# Editing an antibody Fv against a Halomonas DUF4019 protein

A tyrosine on a short helix marks this site on a DUF4019 domain-containing protein from Halomonas. Nearby lie a loop with two prolines and several strands carrying both hydrophobic and polar side chains. All structures and outcomes here are computational predictions, and none comes from an assay.

Target sequence: MMKQLLTLVTLCLFAFASLAQSSNVVDEANAWLTTVDAGKYEESWQQAGGYFQSAISQAEWVDALNNARSPLGELLSRVVTESTEHDSLPGVPDSHYTIMIFESQFEHLEAAKETVTLVNEASNWHVVGYFIAPGH

Starting Fv: VH: QVQLQQPGAELVKPGASVKLSCKASGYIFTYNYINWVKQRPGQGLEWIGNVFPRNGNTNYNEKFKNKATLTVDTSSSTAYMQLSSLTSDDSAFYYCVRQTILQIFYWGQGTLVTVSA VL: EIVMTQAAPSVPVTPGESVSISCRSSKSVDLTNGYGYPNWFLQRPGQSPQLLIYRTSIRASGVPDRFSGSGSETAFTLRTSRVEAEDVGVYYCMQIEGKPLTFGSGTKLELK

Numbering runs sequentially along each chain, and binder residues are marked VH or VL. At the start, VH faces the target's helix around Y51 and its P90–P93 loop, while VL covers P90 and the strands. Each step edits the best design so far, called the reference.

## Step 1: VH F52Y

Could VH F52Y weaken the interaction with the target? Unlikely; predicted binding stays similar. In CDR-H2, the phenylalanine rests against target P93. Tyrosine keeps that contact and adds a hydrogen bond to target Y51, with no evident benefit. The starting design remains the reference.

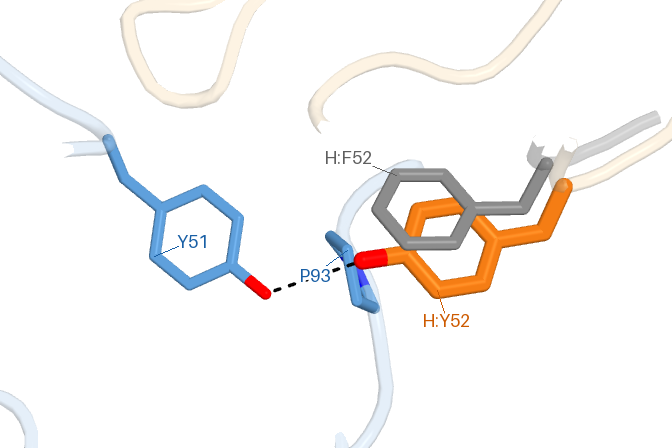
VH F52Y near target Y51 and P93, with the old side chain gray, the new one orange and target residues blue. In every panel, a dashed line is a polar contact in that particular model; the description keeps to bonds found in a majority of the models.

## Step 2: VH N32F

Is binding lost with VH N32F? No, the prediction shows a gain. The CDR-H1 asparagine only grazes target S54, whereas phenylalanine lies against target Y51, S54 and A55. Covering this helix surface with a large nonpolar ring probably outweighs the loss of a hydrogen bond from VH R98 to the target S54 backbone. This variant becomes the reference.

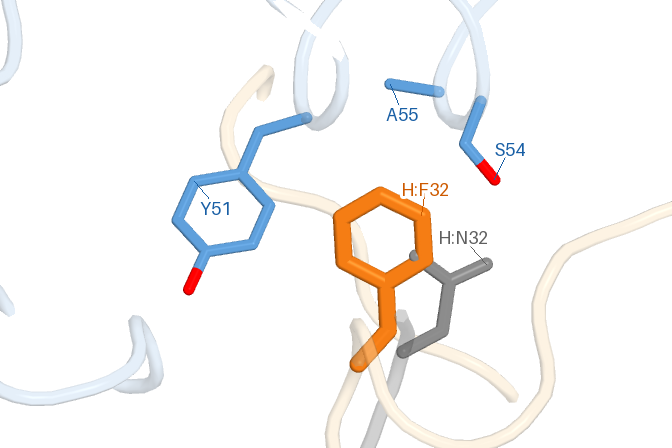
VH N32F beside target Y51, S54 and A55.

## Step 3: VH Y31D and VH Y33P

Is the variant with VH Y31D and VH Y33P a stronger or weaker binder than the reference? Neither; it is predicted to be about on par. In CDR-H1, VH Y31 covers target G50, Y51 and S54. Aspartate gives up G50, keeps Y51 and hydrogen-bonds to S54. Proline, like the tyrosine it replaces, touches target G91. Neighboring contacts shift both ways and may cancel out. Neither edit is kept.

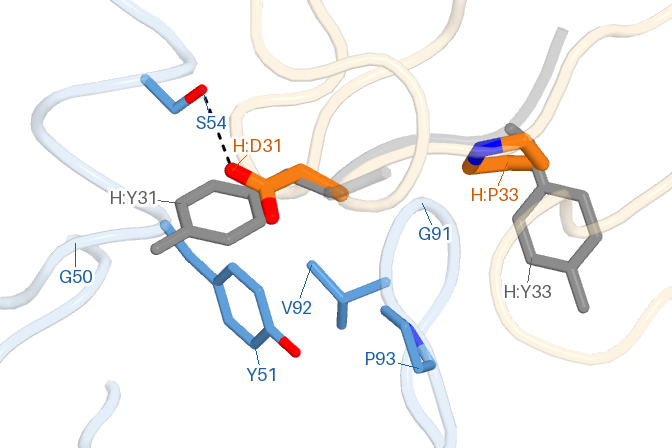
VH Y31D and Y33P with target G50, Y51, S54 and G91–P93.

## Step 4: VH Y33P

Relative to the reference, is the VH Y33P variant a tighter or a looser binder? Neither; predicted affinity is about the same. Proline only brushes target G91, where tyrosine sat against it, but VH F52 picks up target V92 and VL I96 picks up target P90. The aromatic ring seems dispensable here. The reference stands.

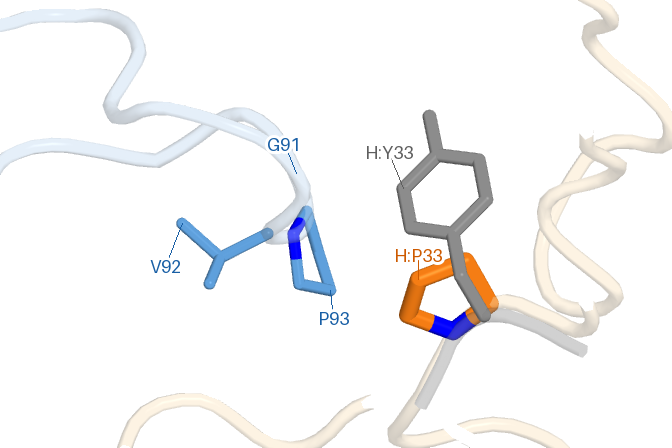
VH Y33P next to target G91, V92 and P93.

## Step 5: VH Y27F and VL T32I

Could VH Y27F with VL T32I weaken the interaction? Yes, the model expects it to. VH Y27 skims target S54, and phenylalanine makes no lasting contact. In CDR-L1, isoleucine meets target H86 instead of P90, and neighboring VL N33 loses target I99. A shift in this loop may be the cost, but the edits are not tested separately. Both are dropped.

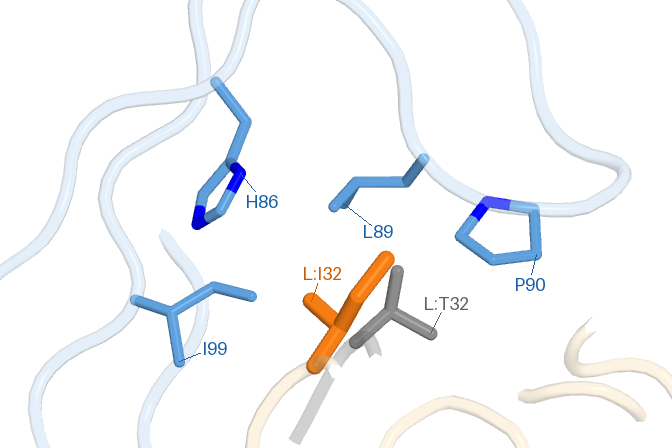
VL T32I among target H86, L89, P90 and I99.

## Step 6: VH F52Y and VL N33H

Is binding lost with VH F52Y and VL N33H? No, computed binding improves. VH Y52 rests on target P93 just as phenylalanine did. In CDR-L1, histidine keeps the asparagine's contacts with target I99 and I101 and adds a hydrogen bond to target T84. A ring that can both pack and hydrogen-bond suits these mixed strands. Since VH F52Y alone changed little in step 1, histidine is the likelier source of the gain. Both edits enter the reference.

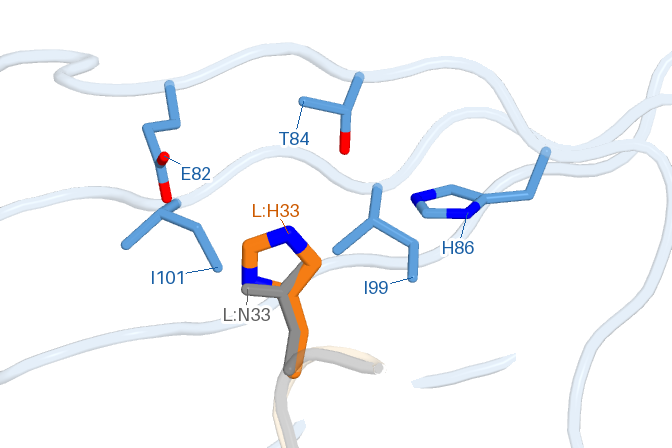
VL N33H facing target E82, T84, H86, I99 and I101.

## Step 7: VH Y31D and VL H33N

Is the variant with VH Y31D and VL H33N a stronger or weaker binder than the reference? Weaker, by prediction. Aspartate again trades contact with target G50 for a hydrogen bond to S54. Asparagine stays against target I99 and I101 but lacks the bond to T84, which fits the idea that histidine's polar contact matters. Neither edit is kept.

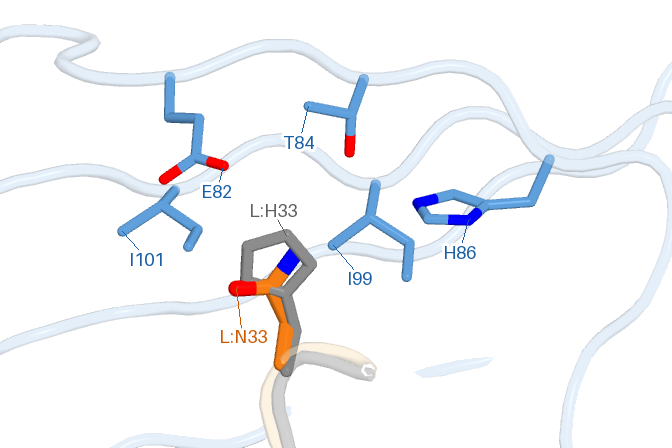
VL H33N facing target E82, T84, H86, I99 and I101.

## Step 8: VH Y31D

Relative to the reference, is the VH Y31D variant a tighter or a looser binder? Neither; modelled affinity roughly matches it. Aspartate touches target Y51 and hydrogen-bonds to S54, perhaps making up for the lost ring and a lost bond between the VH I28 backbone and target S54. This points to VL H33N as the cause of the decline in step 7. The reference is unchanged.

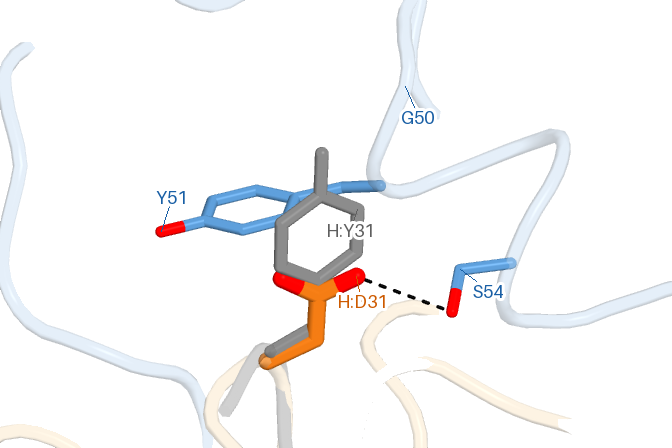
VH Y31D beside target G50, Y51 and S54.

## Step 9: VH F32Y and VH Y33I

Could VH F32Y with VH Y33I weaken the interaction? Yes, and the predicted loss is large. VH Y32 keeps the phenylalanine's contacts and adds hydrogen bonds to the backbone of target Y51 and A55. Isoleucine only grazes target G91 and V92, where tyrosine covered G91 through P93. The hydroxyl may be costly to bury, or the branched isoleucine may fit poorly; this pair cannot tell us which. Both are discarded.

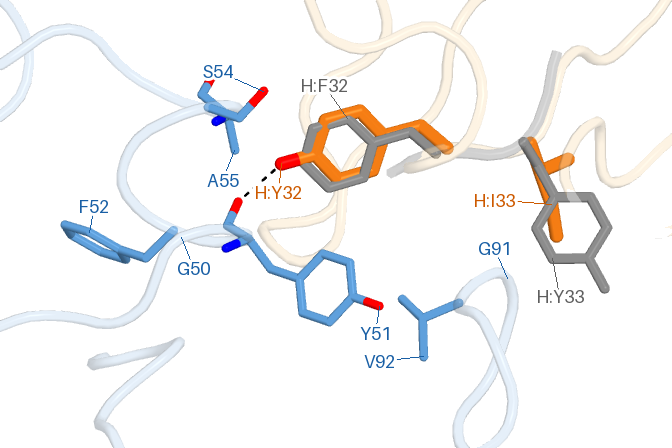
VH F32Y and Y33I with target G50, Y51, F52, S54, A55, G91 and V92.

## Step 10: VH Y33P

Is binding lost with VH Y33P on this reference? No, it is predicted to be preserved. Proline keeps target G91 and gives up V92 and P93, while VH Y52 takes over contact with V92. As in step 4, a neighbor appears to compensate. The edit is not adopted.

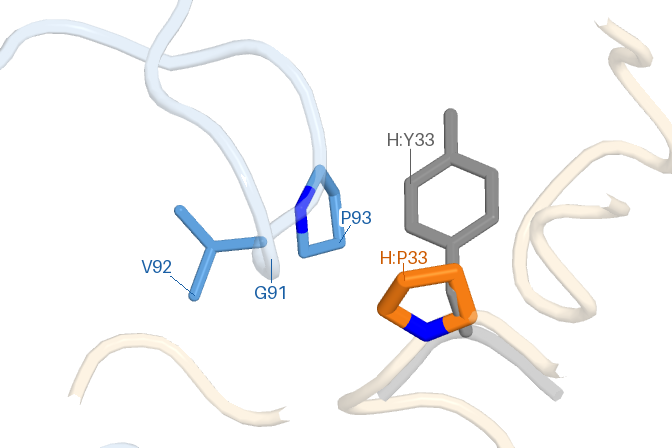
VH Y33P against the target loop at G91, V92 and P93.

## Step 11: VH L102S and VL H33D

Is the variant with VH L102S and VL H33D a stronger or weaker binder than the reference? Far weaker, in the model. The CDR-H3 leucine nestles among target F52, A55, I56 and F131, while the small, polar serine leaves this hydrophobic patch and merely skims target V128 and G129. Aspartate loses target T84 and I99 and puts a negative charge near target E82. Either edit could be costly, and neither is kept.

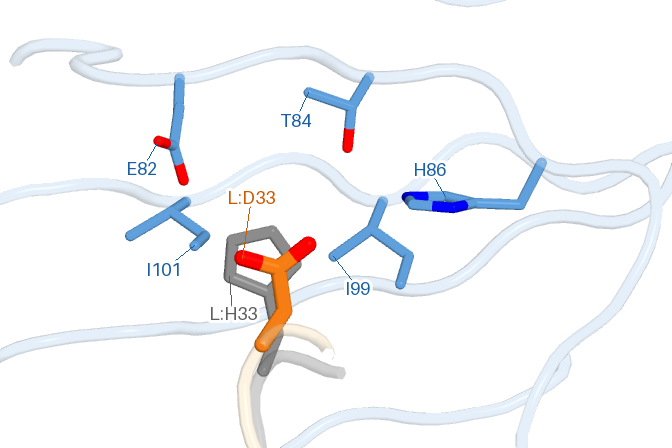
VL H33D near target E82, T84, H86, I99 and I101.

## Step 12: VH F32N

Relative to the reference, is the VH F32N variant a tighter or a looser binder? Looser, as computed. The ring's packing against target Y51, S54 and A55 shrinks to a faint touch on S54. VH R98 regains its bond to the target S54 backbone and other hydrogen bonds appear, but they seem not to replace the ring. This mirrors step 2, and phenylalanine stays.

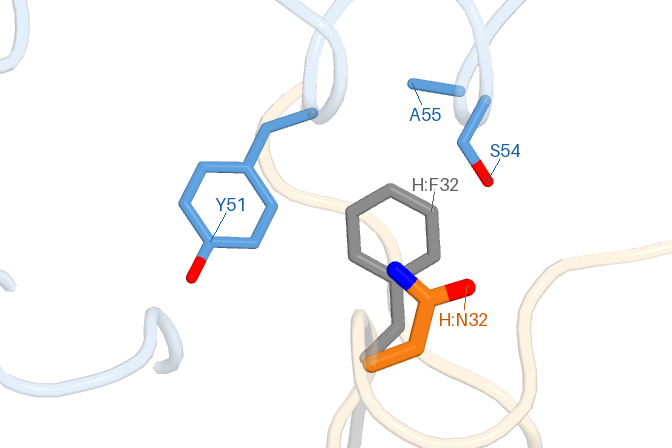
VH F32N beside target Y51, S54 and A55.

## Step 13: VH Y31K and VH F32N

Could VH Y31K with VH F32N weaken the interaction? Yes, predicted binding falls sharply. Asparagine again leaves most of the helix contact behind, and lysine keeps only target Y51, losing G50 and S54. The drop exceeds that of VH F32N alone, so lysine probably adds to it. Unlike aspartate, it makes no compensating bond to target S54. The reference stands.

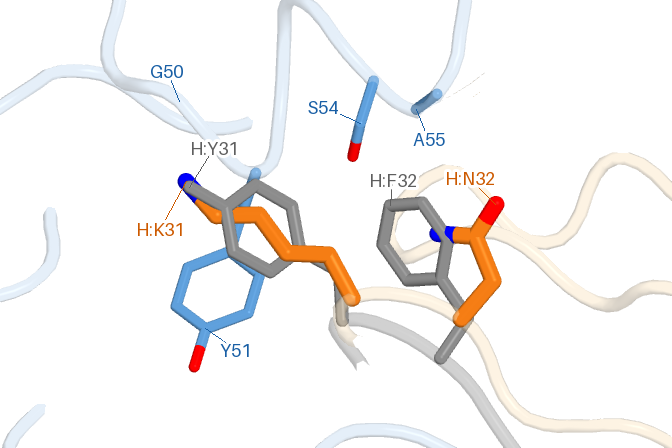
VH Y31K and F32N along target G50, Y51, S54 and A55.

## Step 14: VH Y33P and VL P100T

Is binding lost with VH Y33P and VL P100T? No, a gain is predicted. VH P33 keeps only target G91, while VH F32 and Y52 reach target V92 and VH R54 reaches target P93. VL position 100, in CDR-L3, has no persistent target contact before or after. VH Y33P alone changed little in step 10, so the gain probably needs VL P100T, alone or in combination, though the contacts do not explain it. Both edits join the reference.

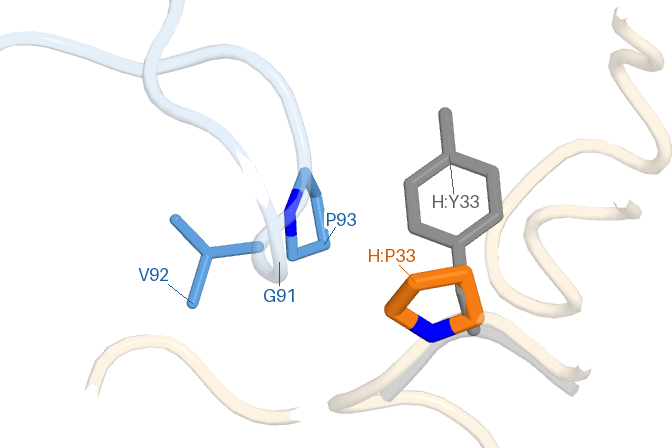
VH Y33P alongside target G91, V92 and P93.

## Step 15: VH Y31A and VL R55A

Is the variant with VH Y31A and VL R55A a stronger or weaker binder than the reference? It is expected to be much weaker. VH A31 keeps target Y51 but loses G50 and S54. In CDR-L2, alanine still touches target F131, though it offers far less surface than arginine. Lost packing at either site could be responsible. Both edits are dropped.

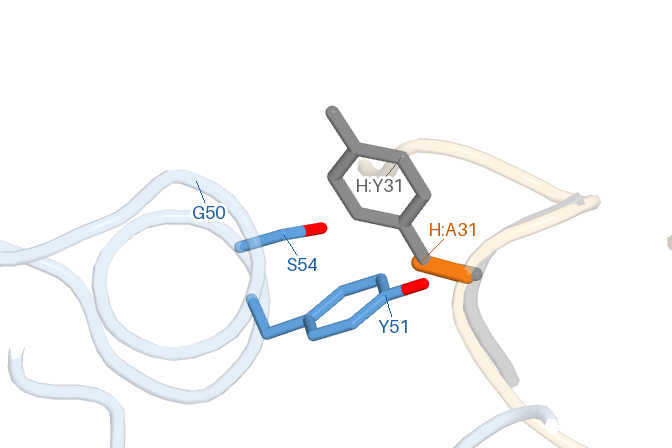
VH Y31A near target G50, Y51 and S54.

## Step 16: VH R98M and VL H33L

Relative to the reference, is the variant with VH R98M and VL H33L a tighter or a looser binder? Much looser, by prediction. The CDR-H3 arginine lightly touches target S54 and A55, and methionine holds no contact. VL H33, which in this reference hydrogen-bonds to target E82, gives way to a leucine that can only pack, against target H86 and I99. Several VH contacts with target G91 and V92 also vanish. The lost bond may matter, but so may the arginine. Neither edit is kept.

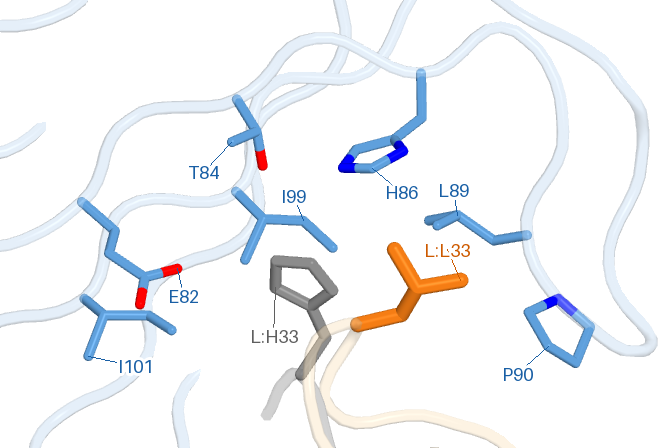
VL H33L among target E82, T84, H86, L89, P90, I99 and I101.

## The resulting design

The best design is the one from step 14, carrying VH N32F, Y33P and F52Y with VL N33H and P100T. It is predicted to bind far better than the start, and its modelled interface is confident.

Final Fv: VH: QVQLQQPGAELVKPGASVKLSCKASGYIFTYFPINWVKQRPGQGLEWIGNVYPRNGNTNYNEKFKNKATLTVDTSSSTAYMQLSSLTSDDSAFYYCVRQTILQIFYWGQGTLVTVSA VL: EIVMTQAAPSVPVTPGESVSISCRSSKSVDLTHGYGYPNWFLQRPGQSPQLLIYRTSIRASGVPDRFSGSGSETAFTLRTSRVEAEDVGVYYCMQIEGKTLTFGSGTKLELK

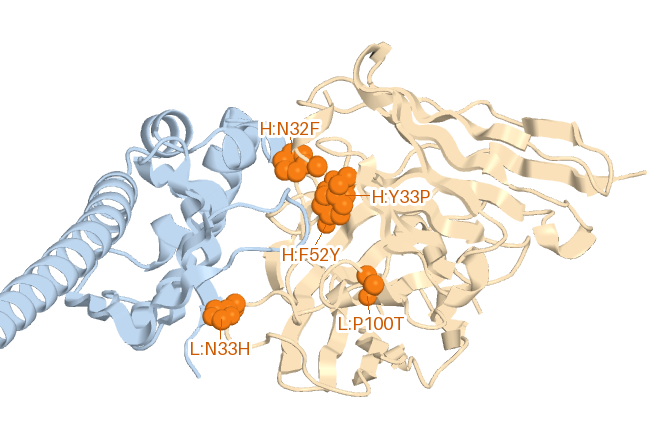
The whole final complex, with the target pale blue, the binder pale orange and side chains that differ from the start as orange spheres.

## What does this target want from a binder?

On the helix at target Y51, S54 and A55, the predictions favor phenylalanine at VH 32, the best-supported choice. VH 31 accepts tyrosine or aspartate, both of which engage target S54. On the strands, they favor histidine at VL 33, packing against target I99 while hydrogen-bonding to T84 or E82.

The target's P90–P93 loop allows some variety, with tyrosine or proline at VH 33 and either phenylalanine or tyrosine at VH 52. Threonine at VL 100 is favored alongside VH P33. The final model also places hydrophobic VH I101 against target V92 and V128, VH L102 in the patch around target F52, I56 and F131, and VL K99 in a salt bridge with target D94, though none is tested alone.

The predictions argue against asparagine at VH 32 or VL 33. Less certainly, because the edits come in pairs, they discourage lysine or alanine at VH 31, aspartate or leucine at VL 33, and giving up VH L102, VH R98 or VL R55. The pairs VH F32Y with Y33I and VH Y27F with VL T32I are also disfavored. Extra hydrogen bonds alone do not ensure better predicted binding, and the favored side chains at VH 32 and VL 33 both pack closely against the target.